Scientist: The site on our target, a RICIN domain-containing protein from Pseudomonas, features a proline set between two glycines, with aromatic side chains nearby.

The target sequence is MKDEEVSTDSEKIPLYPQAGLYKIYTALNSRMLVDMSLTADSNGYYNVKLYPDRNEIESTWAIIYNVGGQNAFSIVNATDQFRYIGYLGPGYLAANGGGDSRSYWHFQEAGDGLYYIVNSYNSNIVVDVKGSNTAVNTDIIPWEKKGSLNQKFRLVRIGEYPWSS

The starting 71-residue minibinder is MSSPANPDDPTYRELKARIERLDERIAAAGDLSPREEQYFREAVDFIRGYLANGDTVLARALLDHTERELD

Computed backbone of the complex, before any changes:
Amino acid sequence: MKDEEVSTDSEKIPLYPQAGLYKIYTALNSRMLVDMSLTADSNGYYNVKLYPDRNEIESTWAIIYNVGGQNAFSIVNATDQFRYIGYLGPGYLAANGGGDSRSYWHFQEAGDGLYYIVNSYNSNIVVDVKGSNTAVNTDIIPWEKKGSLNQKFRLVRIGEYPWSS
Amino acid sequence: MSSPANPDDPTYRELKARIERLDERIAAAGDLSPREEQYFREAVDFIRGYLANGDTVLARALLDHTERELD
């Protein structure tokens, strides 16, 4: 029996989600999703947080290919084409991020139709629901990949995004 | 990419001073676990990098965030 060759290549064959508009649900429950605050902080960054699905535009995200590399996607809030989710530093993830690999992500299968959302700048960093807390407005943070449920998401495509392909 | 930092810029000097004070707060904190200390030290490194590259908006944003976490 050969060494599990088929299973060992899953990280080299990443998911290429169809470009479009998405809801990004936490694996922690069926009601809560990744949402963006409508109010920027004093530095112009929008908080990214867990929120109940109320079918609001700021709870939806365009996932689009980025030319900067294979398996690199931008995750852009539907309220504005420049509100990219970015890994800004330890514990700090916000929308309206930079235009480099810190703002690029890729998707890695986590089983059961779930995905890790992995930073292209630092592949050890994934999108994380802070403290596995499902309370309204819980911060969404960048964190060391641990494989815990709070780092897994369900991507649900809801349509075409309005700006570009 | 932003222009390289200008050390004569008042914003640069202000942020540099804030980074140094944050660094001192981390060193003076007696209740940080080794993992917490590494986390804050890494944050300071990010902030210094942003400031060195002239990314003062990013430097300030991360500085504000990190100070709140240490509070």

How does the binder sit against that proline, the target's Pro90?

Colleague: Its second and third helices cover Pro90 and the surrounding strands and loops. Every structure and outcome here is computed, with no experimental confirmation.

Scientist: The binder's Asp64, in helix 3, hydrogen-bonds to the target's Asn43. Is predicted binding impaired by Asp64Lys?

Colleague: Yes, it's impaired. Lysine only grazes the target's Ser42 and Asn43, probably because it cannot accept a hydrogen bond as aspartate does. The starting design remains the parent sequence, our best so far.

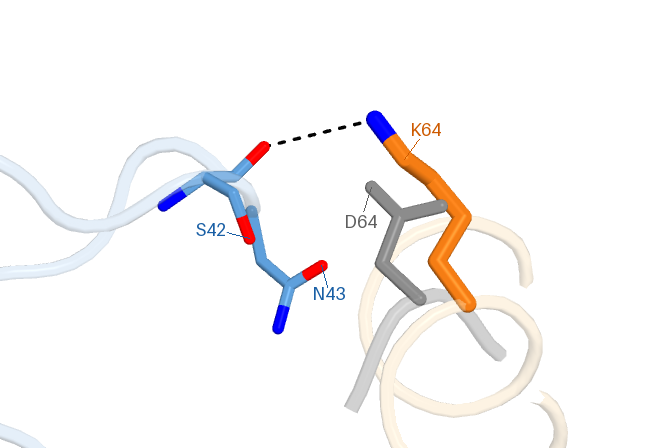
Asp64Lys beside the target's Ser42 and Asn43, with the old side chain gray, the new one orange and target residues blue. In every panel, a dashed line is a polar contact in that particular model; the text goes by what most predictions agree on, which may be fewer bonds.

Scientist: Ala61, also in helix 3, rests against the target's Asn43 and Tyr45. Which is predicted to bind more tightly, the Ala61Phe mutant or the parent sequence?

Colleague: The parent sequence, by a wide margin. The mutant has no reliable bound arrangement. The helix probably lies too close to the target here to fit a ring.

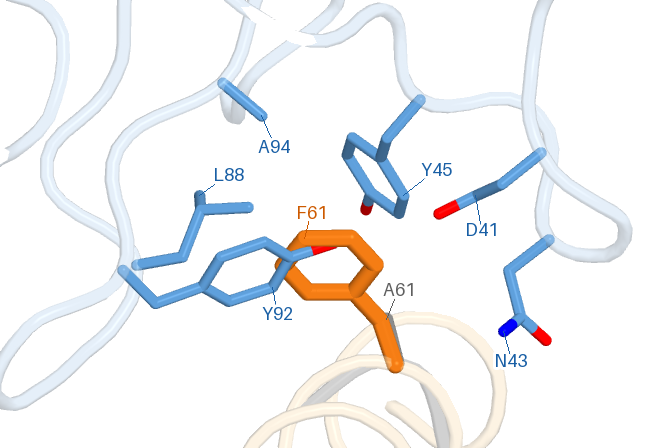
Ala61Phe overlaid on the parent's pose, with the target's Asn43, Tyr45, Leu88 and Tyr92.

Scientist: Next door, Leu62 lies against the target's Gly89 and Tyr92. What does Leu62Phe do to the computed affinity?

Colleague: It decreases. The ring keeps both contacts and reaches Pro90, but the binder's Tyr39 and Ala43 lose interactions with that proline, and its Phe46 leaves the target's Tyr87. The extra bulk may nudge helix 2 away.

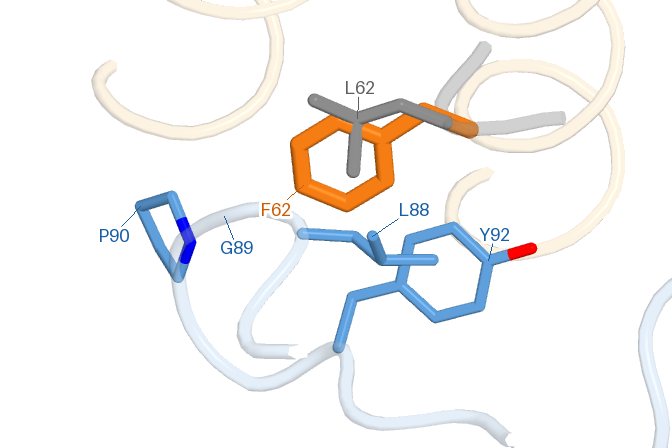
Leu62Phe with the target's Leu88, Gly89, Pro90 and Tyr92.

Scientist: Asp8, in a binder loop, has no lasting contact with the target. Does Asp8Asn make the modelled association less stable?

Colleague: No, stability is about the same. Asparagine stays clear of the target too, so the lost charge seems unimportant. The parent sequence stands.

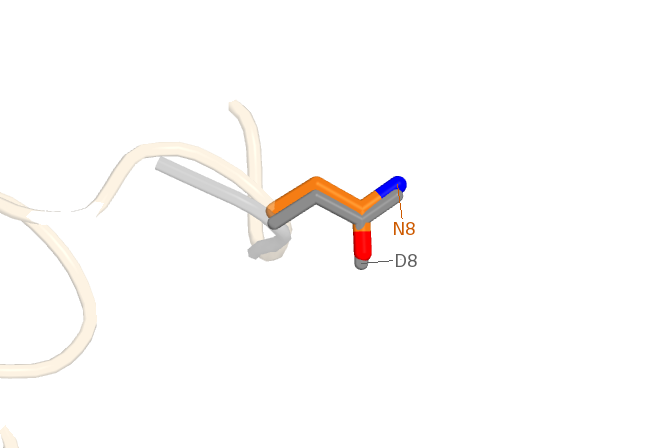
Asp8Asn, with no target residue near enough to show.

Scientist: Tyr39, in helix 2, touches the target's Pro90, Gly91 and Trp143 and hydrogen-bonds to the Pro90 backbone. Is the design expected to be a worse binder after Tyr39Val?

Colleague: No, it's predicted to bind about the same. Valine keeps only Trp143, but salt bridges appear from the binder's Arg35 to the target's Glu144 and from its Glu69 to the target's Lys130. They may compensate, or the tyrosine may contribute little. Valine is not carried forward.

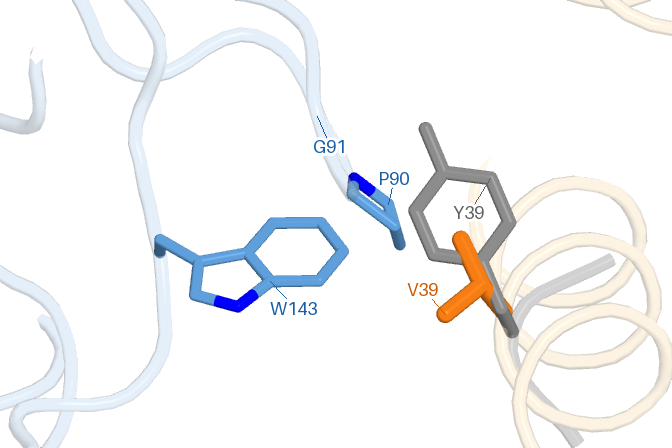
Tyr39Val with the target's Pro90, Gly91 and Trp143.

Scientist: Glu24, in helix 1, makes no steady contact with the target. What is the impact of Glu24Arg on predicted binding strength?

Colleague: It increases, and this mutant becomes the parent sequence. Arg24 doesn't engage the target either, though the Arg35 bridge to the target's Glu144 forms. The contacts don't really explain the gain; an indirect effect of reversing the charge is possible.

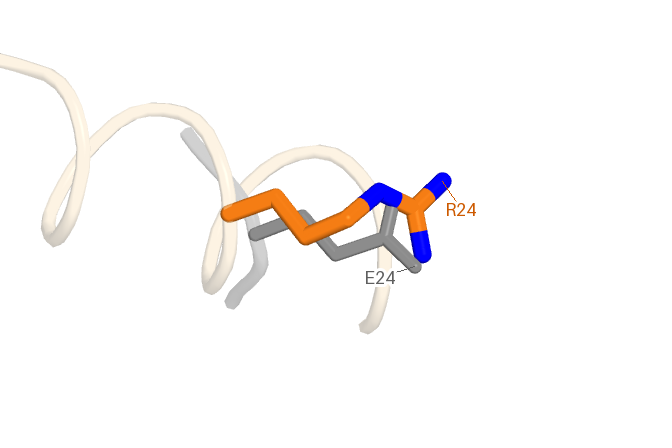
Glu24Arg, with no target residue within drawing range.

Scientist: Tyr39 still holds Pro90, Gly91 and Trp143, while Phe46, further along helix 2, covers the target from Tyr87 to Pro90. Is modelled binding impaired by Tyr39Trp with Phe46Met?

Colleague: Yes, so both are dropped. Trp39 keeps the packing without the hydrogen bond, Met46 touches only Gly89, and the binder's Tyr50 stops packing against the target's Leu88. A thin, flexible chain probably covers this stretch less well than a ring, though either replacement could be responsible.

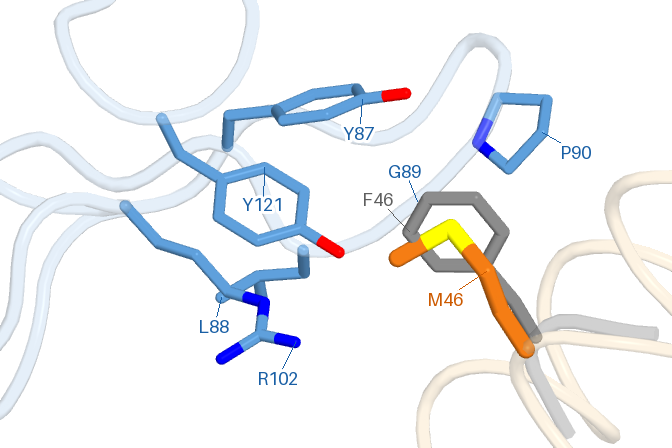
Phe46Met with the target's Tyr87 through Pro90, Arg102 and Tyr121.

Scientist: In helix 3, Leu58 contacts the target's Tyr45 and Leu88, and Ala61 now meets Tyr92 as well as Asn43 and Tyr45. Between the parent sequence and Leu58Arg with Ala61Leu, which has the tighter predicted binding?

Colleague: The parent sequence, by far. No trustworthy complex emerges for the mutant. A charge on a hydrophobic patch and crowding at 61 are both plausible causes, and they can't be separated here.

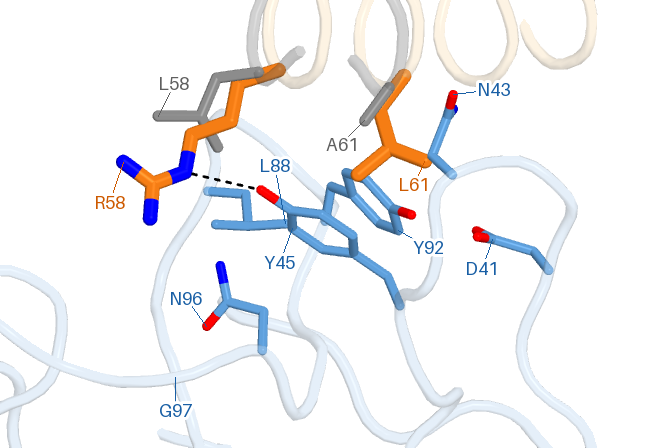
Leu58Arg and Ala61Leu near the target's Asn43, Tyr45, Leu88 and Tyr92.

Scientist: Arg35, in helix 2, pairs with the target's Glu144 but lies near its Lys146, and Ala61 has those same partners. How does Arg35Ala with Ala61Asp affect computed affinity?

Colleague: There's no discernible effect, and neither is kept. Ala35 loses both the attraction and the repulsion. Asp61 retains the packing and hydrogen-bonds to Asn43 and Tyr92, but approaches the target's negative Asp41, and the binder's His65 lets go of Gly91. Gains and losses may cancel, and a short polar side chain apparently fits at 61.

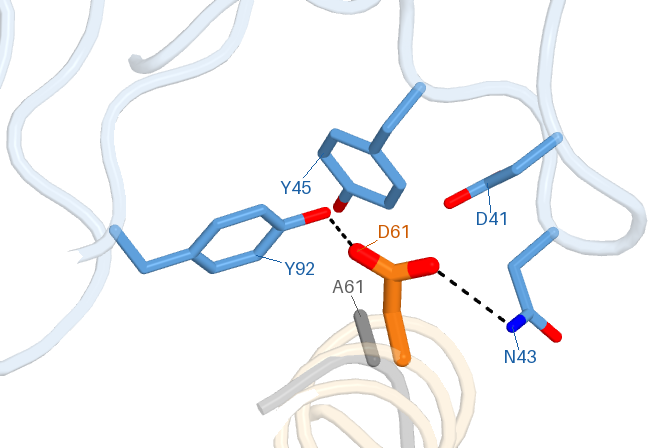
Ala61Asp with the target's Asp41, Asn43, Tyr45 and Tyr92.

Scientist: Gln38, in helix 2, has no regular partner. His65, in helix 3, touches the target's Gly91 and Tyr92 and hydrogen-bonds to the Gly91 backbone. Does Gln38Lys with His65Phe destabilize the predicted association?

Colleague: No, it's about as stable, and the parent sequence stays. Lys38 remains free, while Phe65 keeps the packing but not the hydrogen bond. The Arg35 bridge disappears too. Ring contact may be what matters most at 65.

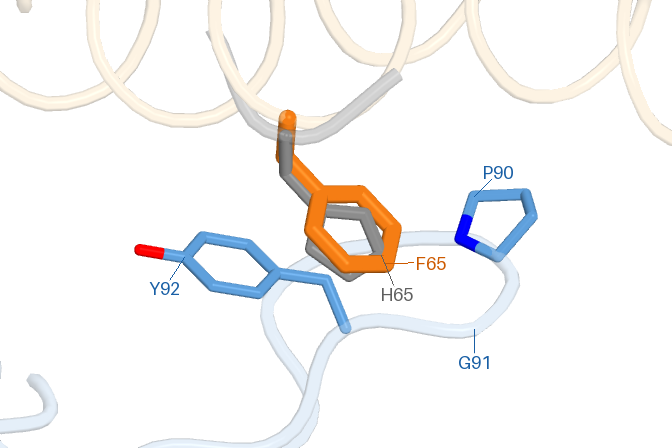
His65Phe with the target's Pro90, Gly91 and Tyr92.

Scientist: Return to Tyr39, on the target's Pro90, Gly91 and Trp143, and Phe46, on Tyr87 through Pro90. Is the design a worse predicted binder after Tyr39Phe with Phe46Trp?

Colleague: No, it's predicted to bind better, and both replacements join Arg24 in the parent sequence. Phe39 keeps the packing without a hydroxyl. Trp46 covers the same stretch and extends to the target's Arg102 and Tyr121. The Glu69 bridge to Lys130 forms, while the Arg35 bridge goes. The broader ring is an attractive explanation, but neither replacement is seen alone.

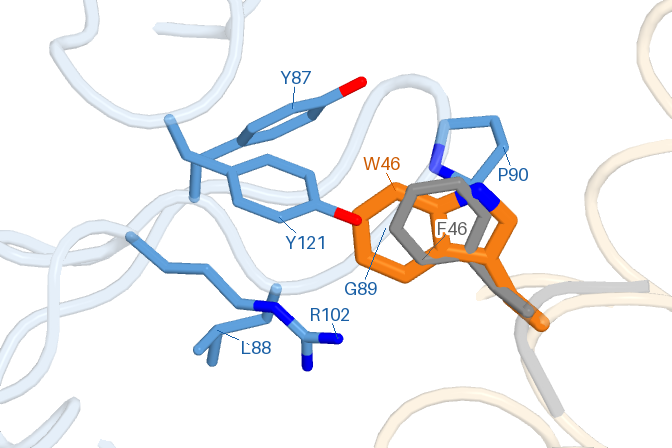
Phe46Trp with the target's Tyr87 through Pro90, Arg102 and Tyr121.

Scientist: Asp64 still hydrogen-bonds to the target's Asn43. What does Asp64Ala do to modelled binding strength?

Colleague: It decreases, so aspartate stays. Alanine makes no steady contact. Since both a long and a short replacement do worse, the missing hydrogen bond is a likelier cause than size.

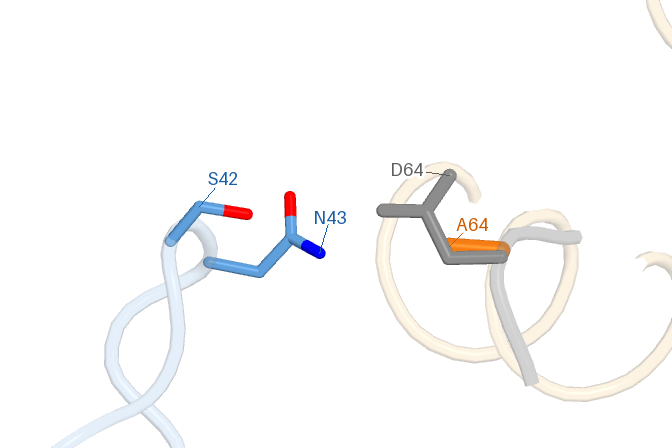
Asp64Ala beside the target's Ser42 and Asn43.

Scientist: Tyr50, in helix 2, hydrogen-bonds to the target's Leu88 backbone and to Arg102, while Leu62 sits on Gly89 and Tyr92. Is predicted binding impaired by Tyr50Trp with Leu62Gln?

Colleague: Yes, severely, and the mutant has no dependable placement on the target. Tryptophan lacks tyrosine's hydroxyl, and glutamine brings a polar group into a nonpolar contact. Either might be the cause, and neither is kept.

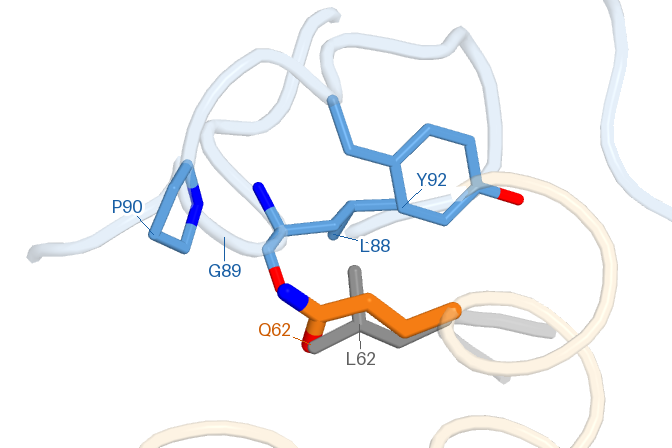
Leu62Gln with the target's Leu88, Gly89, Pro90 and Tyr92.

Scientist: Ala43, in the binder's helix 2, rests on Pro90, and Tyr50 has those hydrogen bonds. Which is expected to bind more tightly, Ala43Ser with Tyr50Asn or the parent sequence?

Colleague: The parent sequence, by a long way. Ser43 hardly meets Pro90, and Asn50 only brushes Arg102. Asparagine is probably too short to make tyrosine's bonds, although serine may share the blame.

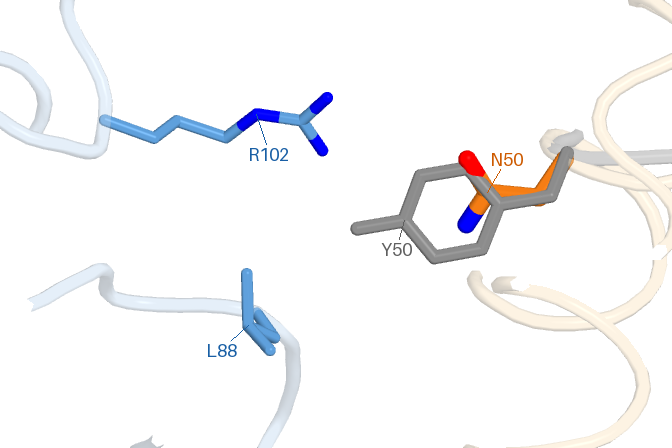
Tyr50Asn with the target's Leu88 and Arg102.

Scientist: Take that alanine against Pro90 on its own. How does Ala43His affect predicted affinity?

Colleague: It falls sharply. Histidine still touches Pro90 and even hydrogen-bonds to its backbone, but the binder's Phe39 loses the target's Gly91. The larger side chain may prop the helix off the loop, costing more than the bond returns. Alanine stays.

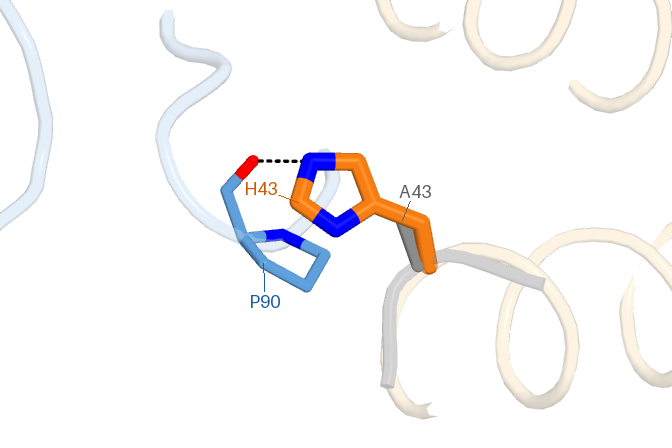
Ala43His against the target's Pro90.

Scientist: In helix 3, Arg60 leans on the target's Asn43, and Ala61 on Asn43, Tyr45 and Tyr92. Does Arg60Asn with Ala61Tyr make the computed association less stable?

Colleague: Yes, much less, so both are discarded. Asn60 hydrogen-bonds to Asn43, and Tyr61 trades Tyr92 for Leu88, but the binder shifts and its His65 loses the bond to Gly91. Crowding at 61 would fit the phenylalanine result, though Asn60 may contribute.

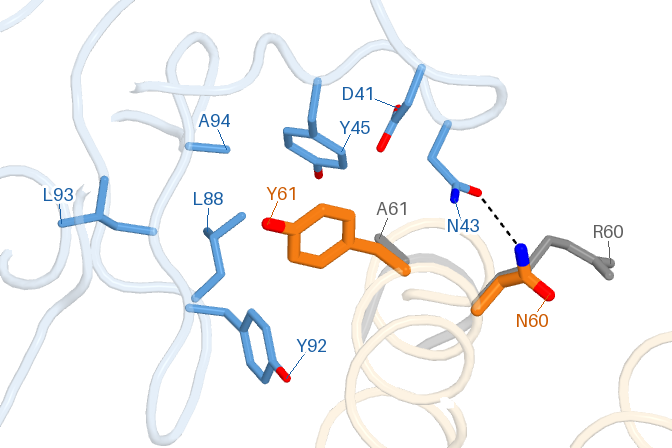
Ala61Tyr and Arg60Asn near the target's Asn43, Tyr45, Leu88 and Tyr92.

Scientist: Which design comes out best overall?

Colleague: The one with Glu24Arg, Tyr39Phe and Phe46Trp. It is predicted to bind far better than the starting design, with a confidently modelled interface.

Its sequence is MSSPANPDDPTYRELKARIERLDRRIAAAGDLSPREEQFFREAVDWIRGYLANGDTVLARALLDHTERELD

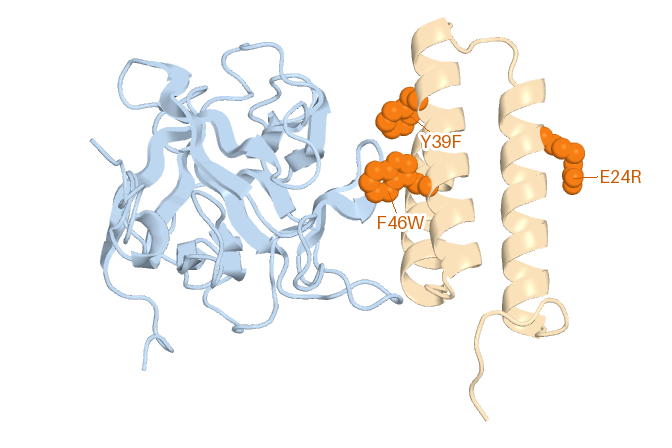
The final complex, with the target pale blue, the binder pale orange and side chains differing from the start as orange spheres.

Scientist: So what does this target want from a binder?

Colleague: The predictions favor close packing over its stretch from Tyr87 to Tyr92. On binder helix 2, that means a broad aromatic at 46, alanine at 43 against Pro90, and probably tyrosine at 50 to bond with Leu88 and Arg102. Position 39 is more forgiving, with a hydrophobic side chain against the target's Trp143.

On helix 3, they favor leucines at 58 and 62, a small residue at 61, a ring at 65 against Tyr92, and aspartate at 64 for the target's Asn43. Arg24 helps for unclear reasons, while peripheral salt bridges come and go. They disfavor bulk at 43, 61 and 62, losing the acceptor at 64 and, less certainly, polar replacements for the leucines.